A phenylalanine sits in a loop of the TIGR03067 domain-containing protein from Planctomycetota, offering a binder both a ring to lean on and a backbone to pair with. The nanobody followed here started out using both. Every structure was predicted, and every binding outcome was inferred from those predictions, not measured.

Target: MHRLICVLLLAGACLAAQPSEEAVKKELKLFQGKWEAVAAQGFDGKAPTAVELQLTMLIIEGEKFTMKTGSLDIKATFTVDPTKKPKHIDVFFGDGKDNVMRGIYEIKGDMRKSCFAEPGKDRPDKFRKEKGFMTMEWRQAK

Starting nanobody: QVQLVETGGGLVQPGGSLRLSCTASGFDVKFYFGTWYRQAPGKQRELVAVISSDGGETNYTDSVRGRFTISRDNTKNMVYLQMNSLKPEDTAVYYCNVLFRVSWGQGTQVTVSS

A model of the two together, with the target as the first chain:
């Protein structure tokens, strides 16, 4: 214990051990709860109808999300890295790594937006509204 | 460039069966969740079945659970819907898609009538 403290002091403030893990935990708290879809664009560059969008809700509990579509639920897990610029999000459908959607996100107040590449493709480096990328904008519900 | 074409619809009596096929072109369906939707006259299009990329997980609406089976053949780039014990309320245009695409094909008409 005492020797670890001395090493941390010599290495400076960057040895505030695992700030990225604490940052991830804090960031996940911002995700929790119910989110209503405000805008979307699918991988084909098209937007859903206003009715389809209104029926779409996302419920986030821990690292799990449930997307409600009005008729049945689609479940996935996700991870975030808020230390990246833009911040990173990965969404996993099923058990295989081949099903990962790699994306970026931004949270501002009660609004969250995300942009994902197609499954198995490289993460986008910026928000894009074009074919090959899915975008979602969510408002946190009360 | 990307297409999903539905086939296999038709007219069938109550209690009958149909098998719908979805042929994907311009992309590999194996990377995506497969979906079947339906739209009855005057109603909103609804998601009725979903299947994971590898086929290991499926889900259905309560109205079709136990009667419909979604399946896939990734080597043929196809998704299927086996519809058994058909009822008049299953009458609709059926559409296949993959998760997070919003464009629709022509669909295939299923009519359940005596």

Numbering is sequential along each chain, not by an antibody scheme. That phenylalanine, target Phe43, met the binder's Tyr32 in CDR1 and Phe100 in CDR3. CDR3 continued along the target loop from Asp44 to Pro48, while CDR2 and the framework covered target Leu72 on a strand. Each mutant was built on the best nanobody so far, the reference.

The predicted effect of Phe33→Tyr + Ser53→Asn + Phe100→Tyr was a reduction in binding. Tyr33 in CDR1 added target Ile74, Asn53 in CDR2 kept the hydrogen bond to target Asn99, and Tyr100 kept its predecessor's partners. The visible cost lay in the framework, where binder Leu47 lost its backbone hydrogen bond to target Ser71.

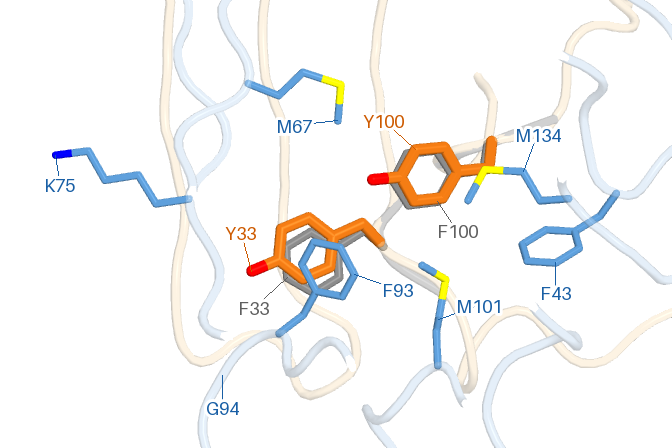
Phe100→Tyr and Phe33→Tyr, with old side chains gray, new ones orange, and target residues including Phe43, Met67 and Phe93 blue. Dashes in these pictures mark polar contacts in a single prediction; the text counts only contacts that most of the models share.

The binder bearing Val50→Ile + Phe100→Tyr fell far below the reference in predicted binding. The larger Ile50 in CDR2 reached target Ile74 as well as Leu72, but binder Leu47 and Thr61 lost contacts with target Ser71. Tyr100 again sat among target phenylalanines and methionines, an oily setting that may not suit its hydroxyl.

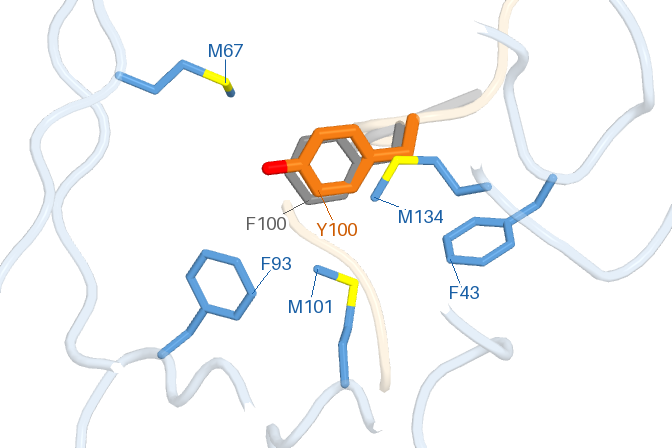
Phe100→Tyr among target Phe43, Met67, Phe93, Met101 and Met134.

Modelled binding after Ser53→Asp + Phe100→Tyr was much weaker. Asp53 still hydrogen-bonded to target Asn99, but Tyr100 lost the backbone pairing with target Phe43, and the framework again lost contacts with target Ser71.

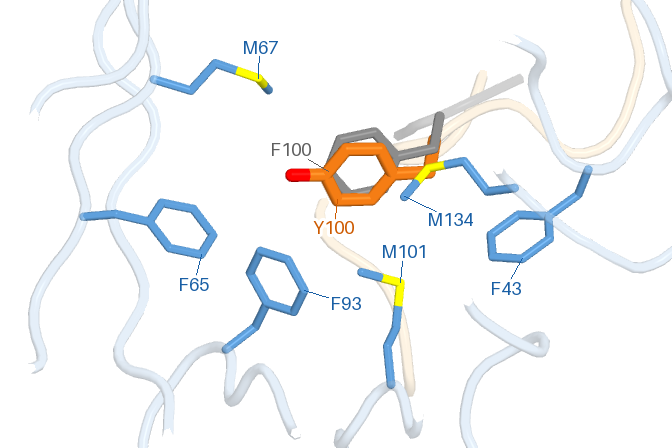
Phe100→Tyr with target Phe43, Phe65, Met67 and Phe93.

The mutant Phe33→Gly + Phe100→Asn + Arg101→Leu had far lower predicted affinity than the reference. It removed rings that had rested on target Phe93 and an arginine that had touched target Asp44. No reliable binding arrangement emerged, so there were no new contacts to interpret.

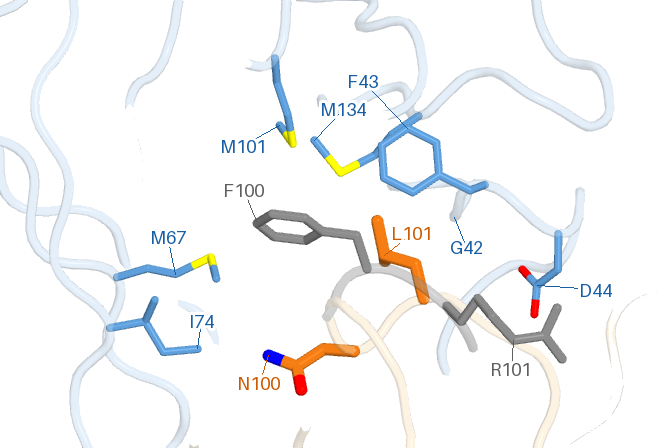
Phe100→Asn and Arg101→Leu laid onto the earlier pose, near target Phe43, Asp44 and Met67.

According to the structural model, Tyr32→Met + Asn59→Phe + Val102→Ala sharply decreased binding. Methionine could not replace Tyr32's hydrogen bond to target Glu118, and alanine offered less surface to target Lys46, Ala47 and Pro48. Binder Asn59 had only grazed the target. Any explanation is tentative, because this mutant could not be placed with confidence.

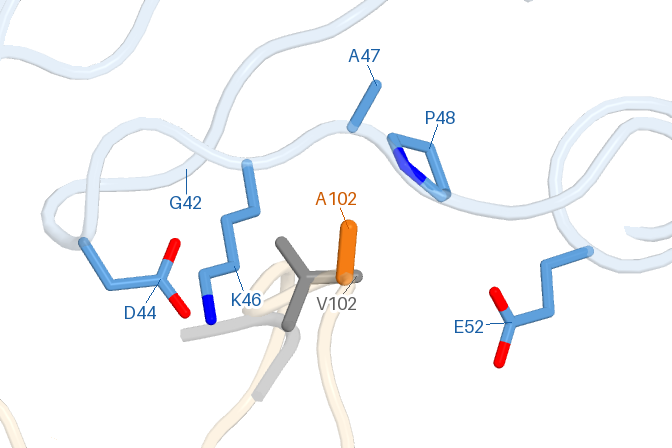
Val102→Ala beside target Asp44, Lys46, Ala47 and Pro48.

The computed effect of Phe33→Gly + Leu99→His + Ser103→Ile was a large reduction in binding. In the reference, binder Phe33 and Leu99 shared target Phe93, and binder Ser103 hydrogen-bonded to target Asp44. Losing both oily packing and that hydroxyl may explain why the mutant found no convincing placement.

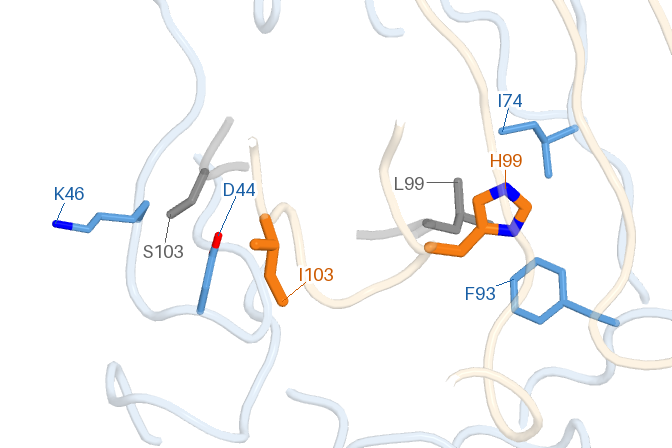
Leu99→His and Ser103→Ile laid onto the earlier pose, with target Asp44, Lys46, Ile74 and Phe93.

The binder bearing Phe33→Val + Glu57→Gln outperformed the reference in the predictions. The smaller Val33 still touched target Phe93, while Gln57 in CDR2 removed a negative charge close to target Asp95. Binder Leu47 and Val50 also gained contact with target Ile74. Relief of repulsion is a plausible reason, though neither mutation was tried alone. Both were carried forward in the new reference.

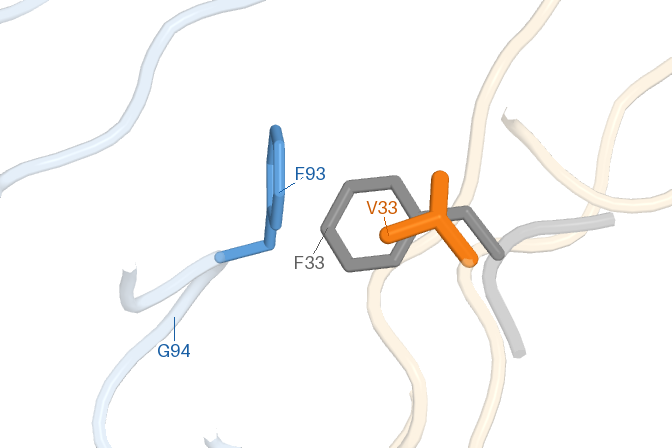
Phe33→Val beside target Phe93 and Gly94.

Predicted binding after Tyr32→Ile + Asn59→Leu was much weaker. Tyr32 had hydrogen-bonded to target Glu118, and in this reference Asn59 bonded to the backbone of target Asp73. Neither hydrocarbon side chain could do the same. The nanobody adopted a different pose, with Ile32 against target Phe93.

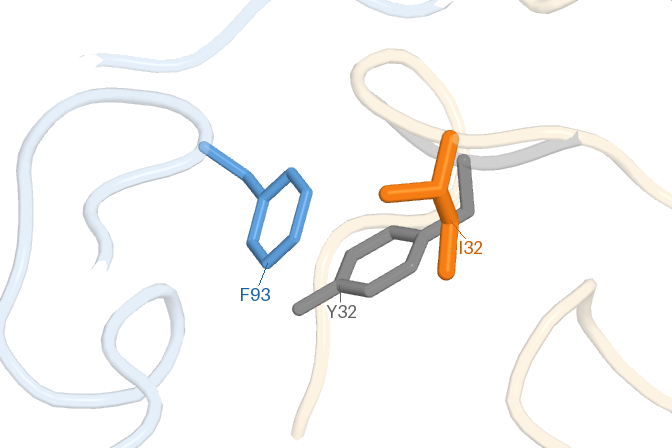
Tyr32→Ile near target Phe93, with the old binder laid onto the new pose.

The mutant Val33→Phe + Phe100→Gly + Val102→Asn had predicted affinity similar to the reference and was not kept. Gly100 gave up all the ring's packing but retained the backbone pairing with target Phe43. Gains may have compensated: Phe33 reached target Ile74, Asn102 hydrogen-bonded to the backbone of target Lys46, and binder Arg45 formed a salt bridge with target Glu52.

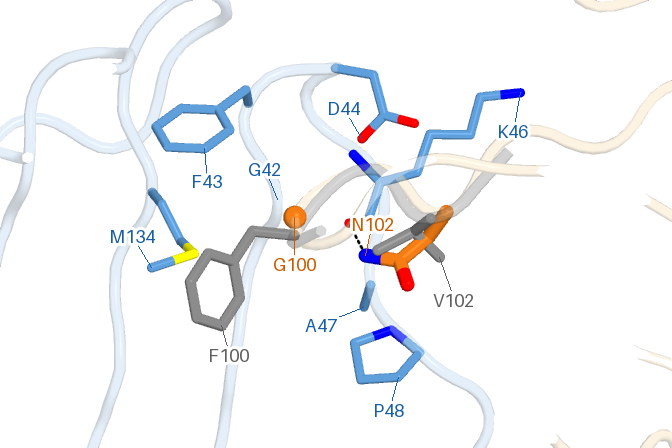
Val102→Asn and Phe100→Gly with target Phe43, Asp44, Lys46 and Met134.

According to the model, Phe100→Thr + Val102→Asn left binding about the same, and the reference stayed. Thr100 held on to target Phe43 and Met134 but no longer reached Met67, Phe93 or Met101. Asn102's bond to target Lys46 and the framework salt bridge both reappeared, perhaps offsetting the lost packing.

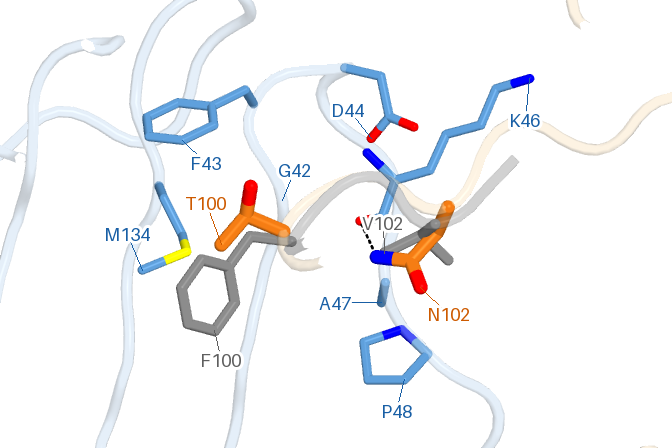
Phe100→Thr and Val102→Asn with target Phe43, Lys46, Pro48 and Met134.

The predicted effect of Tyr32→His + Asp54→Leu + Phe100→Asn was a reduction in binding. Leu54 in CDR2 replaced a charge conflict with packing and a backbone hydrogen bond to target Asp95, which looked favorable. However, His32 lost target Phe43 and Glu118, keeping only Pro119, and Asn100 covered less of the oily patch. Those losses may have outweighed the gain.

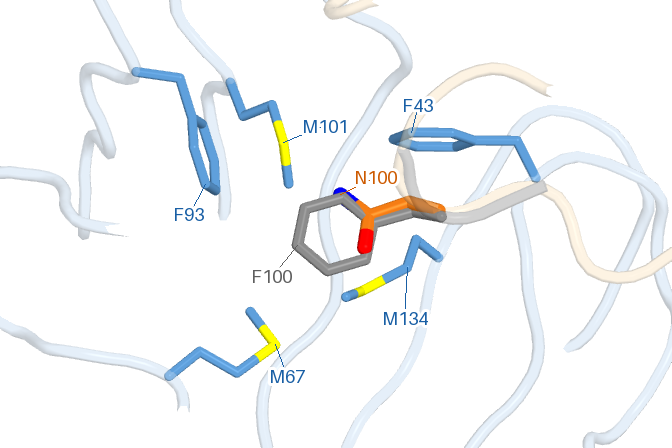
Phe100→Asn among target Phe43, Met67, Phe93, Met101 and Met134.

The binder bearing Ser53→Pro + Arg101→Tyr + Val102→Asn was predicted to outperform the reference, and replaced it. Pro53 gave up a hydrogen bond to target Asn99 but stayed against it and added Phe93. Where arginine had touched only target Asp44, Tyr101 also leaned on Phe43 and hydrogen-bonded to Glu118. Asn102 again bonded to the backbone of target Lys46, accompanied by the framework salt bridge. Each mutation made new contacts, so the credit stayed shared.

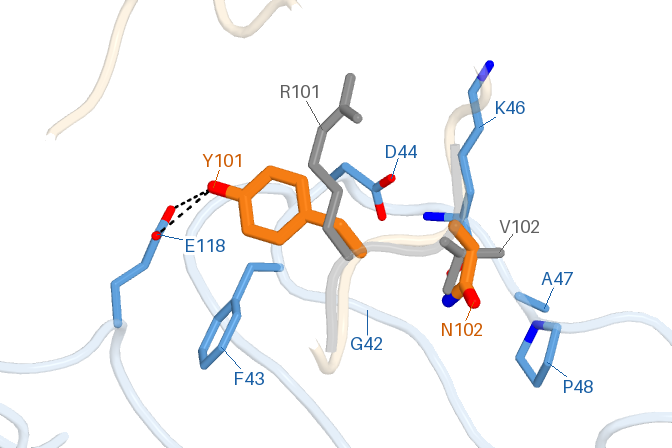
Val102→Asn and Arg101→Tyr with target Phe43, Asp44, Lys46 and Glu118.

Computed binding after Phe31→Leu + Phe100→Ile was much weaker. Ile100 lost the backbone pairing with target Phe43 and touched only Met134. The pose shifted, Leu31 in CDR1 moved against target Phe43 and Glu118, and binder Tyr32 lost its hydrogen bond to that glutamate. Branching near the backbone is an incomplete explanation, since threonine shares that shape and had been tolerated.

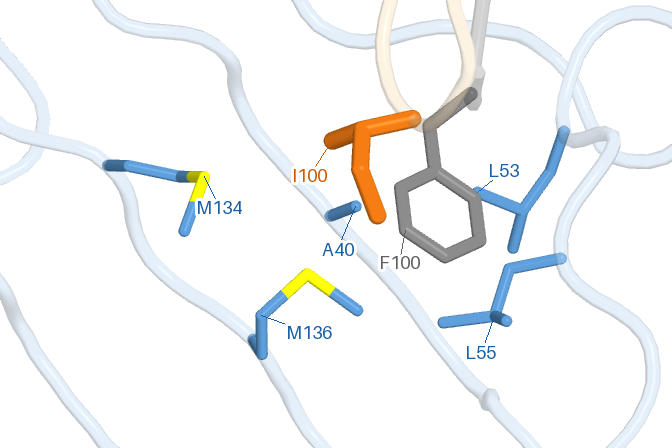
Phe100→Ile near target Leu53, Leu55, Met134 and Met136, with the old binder laid onto the new pose.

The mutant Val29→Ile + Phe100→Gly had about the same predicted affinity as the reference and was not adopted. Binder position 29 made no consistent target contact before or after. Gly100 again kept only the backbone pairing with target Phe43. With no new contacts to compensate this time, the result suggested that the ring mattered less than its packing implied.

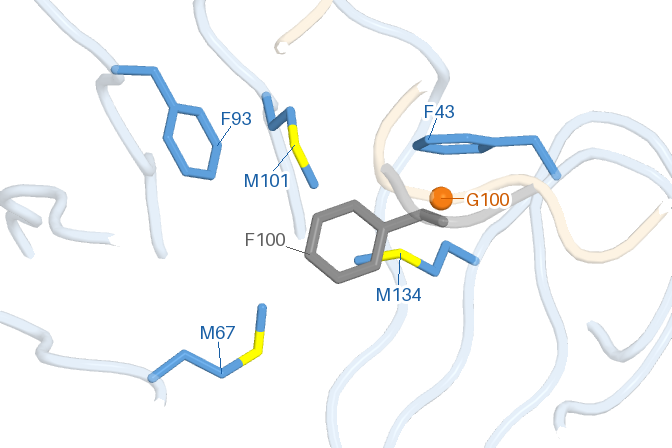
Phe100→Gly facing target Phe43, Met67, Phe93, Met101 and Met134.

According to the model, Asn59→Phe + Asn102→Val decreased binding. Both positions kept their packing, but the side-chain hydrogen bonds to the target backbone at Asp73 and Lys46 disappeared, as did the framework salt bridge. The amides apparently supplied something that oily contact alone could not.

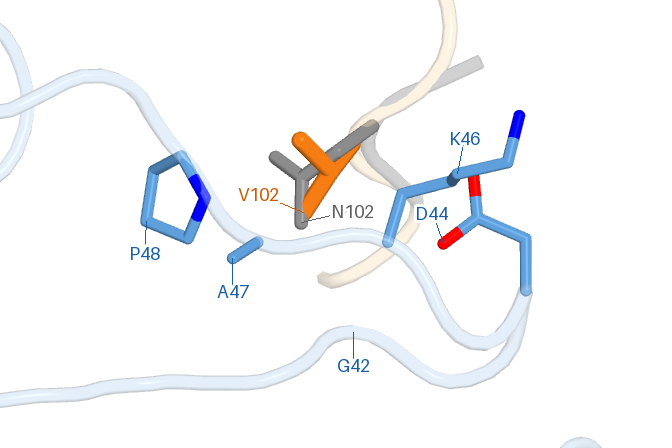
Asn102→Val beside target Asp44, Lys46, Ala47 and Pro48.

The modelled effect of Asn59→Ile + Leu99→Phe + Tyr101→His was a reduction in binding. Phe99 touched target Met67, Ile74 and Phe93, just as leucine had. The likelier costs were polar: Ile59 lost the bond to target Asp73, and the shorter His101 kept its packing but lost the bond to target Glu118.

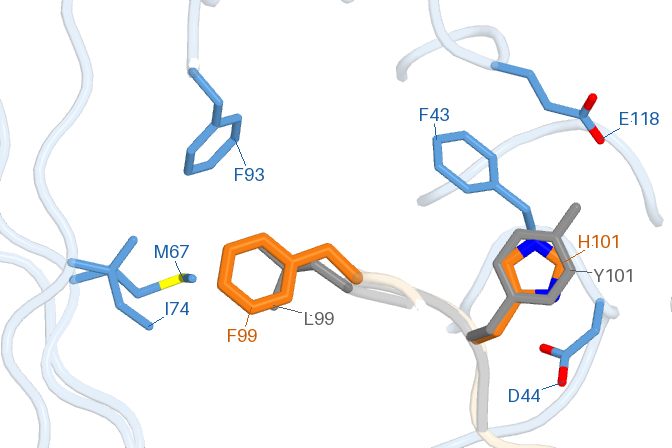
Leu99→Phe and Tyr101→His with target Phe43, Ile74, Phe93 and Glu118.

The binder bearing Phe100→Tyr + Asn102→Glu underperformed the reference in the predictions. Glu102 lost the hydrogen bond to the backbone of target Lys46 and brought a negative charge close to target Glu52. Tyr100 kept the ring's contacts but once more carried a hydroxyl into oily surroundings. Either could have hurt.

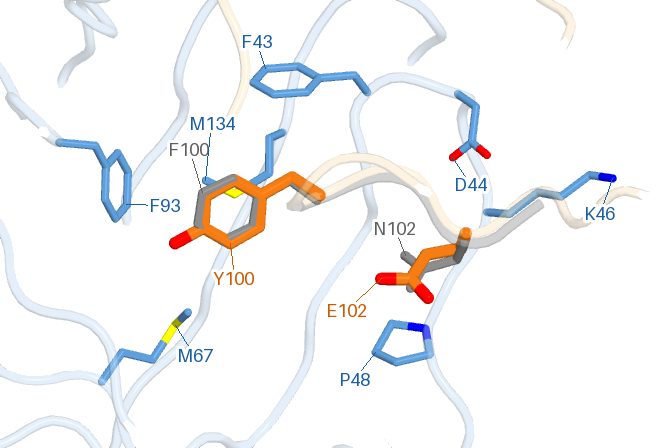
Phe100→Tyr and Asn102→Glu with target Phe43, Asp44, Lys46 and Met67.

The best design overall carried Phe33→Val + Ser53→Pro + Glu57→Gln + Arg101→Tyr + Val102→Asn. Its predicted binding was far better than the starting nanobody's, and its interface was modelled with confidence.

Final nanobody: QVQLVETGGGLVQPGGSLRLSCTASGFDVKFYVGTWYRQAPGKQRELVAVISPDGGQTNYTDSVRGRFTISRDNTKNMVYLQMNSLKPEDTAVYYCNVLFYNSWGQGTQVTVSS

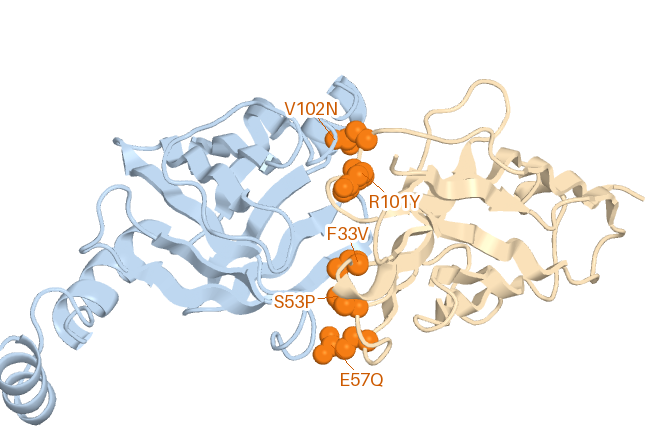
The final complex, with the target pale blue, the binder pale orange, and side chains that differ from the start as orange spheres.

Against this target, the predictions favor a CDR3 that follows the target's Phe43 loop through backbone hydrogen bonds from binder positions 100, 102 and 103. They favor tyrosines at binder positions 32 and 101, resting on target Phe43 and bonding to Glu118, and asparagines at binder positions 59 and 102, bonding to the target backbone. Nonpolar side chains at binder positions 33, 47, 50, 53 and 99 cover target Leu72, Ile74 and Phe93, while binder Arg45 pairs with target Glu52. At binder position 100, phenylalanine fits, but glycine and threonine were tolerated with the backbone pairing intact.

Because mutations always came in groups, these preferences are inferences. The predictions lean against tyrosine, isoleucine or asparagine at binder position 100, against replacing binder Tyr32 or Asn59 with oily side chains, and against putting glutamate near the target's Asp95 or Glu52.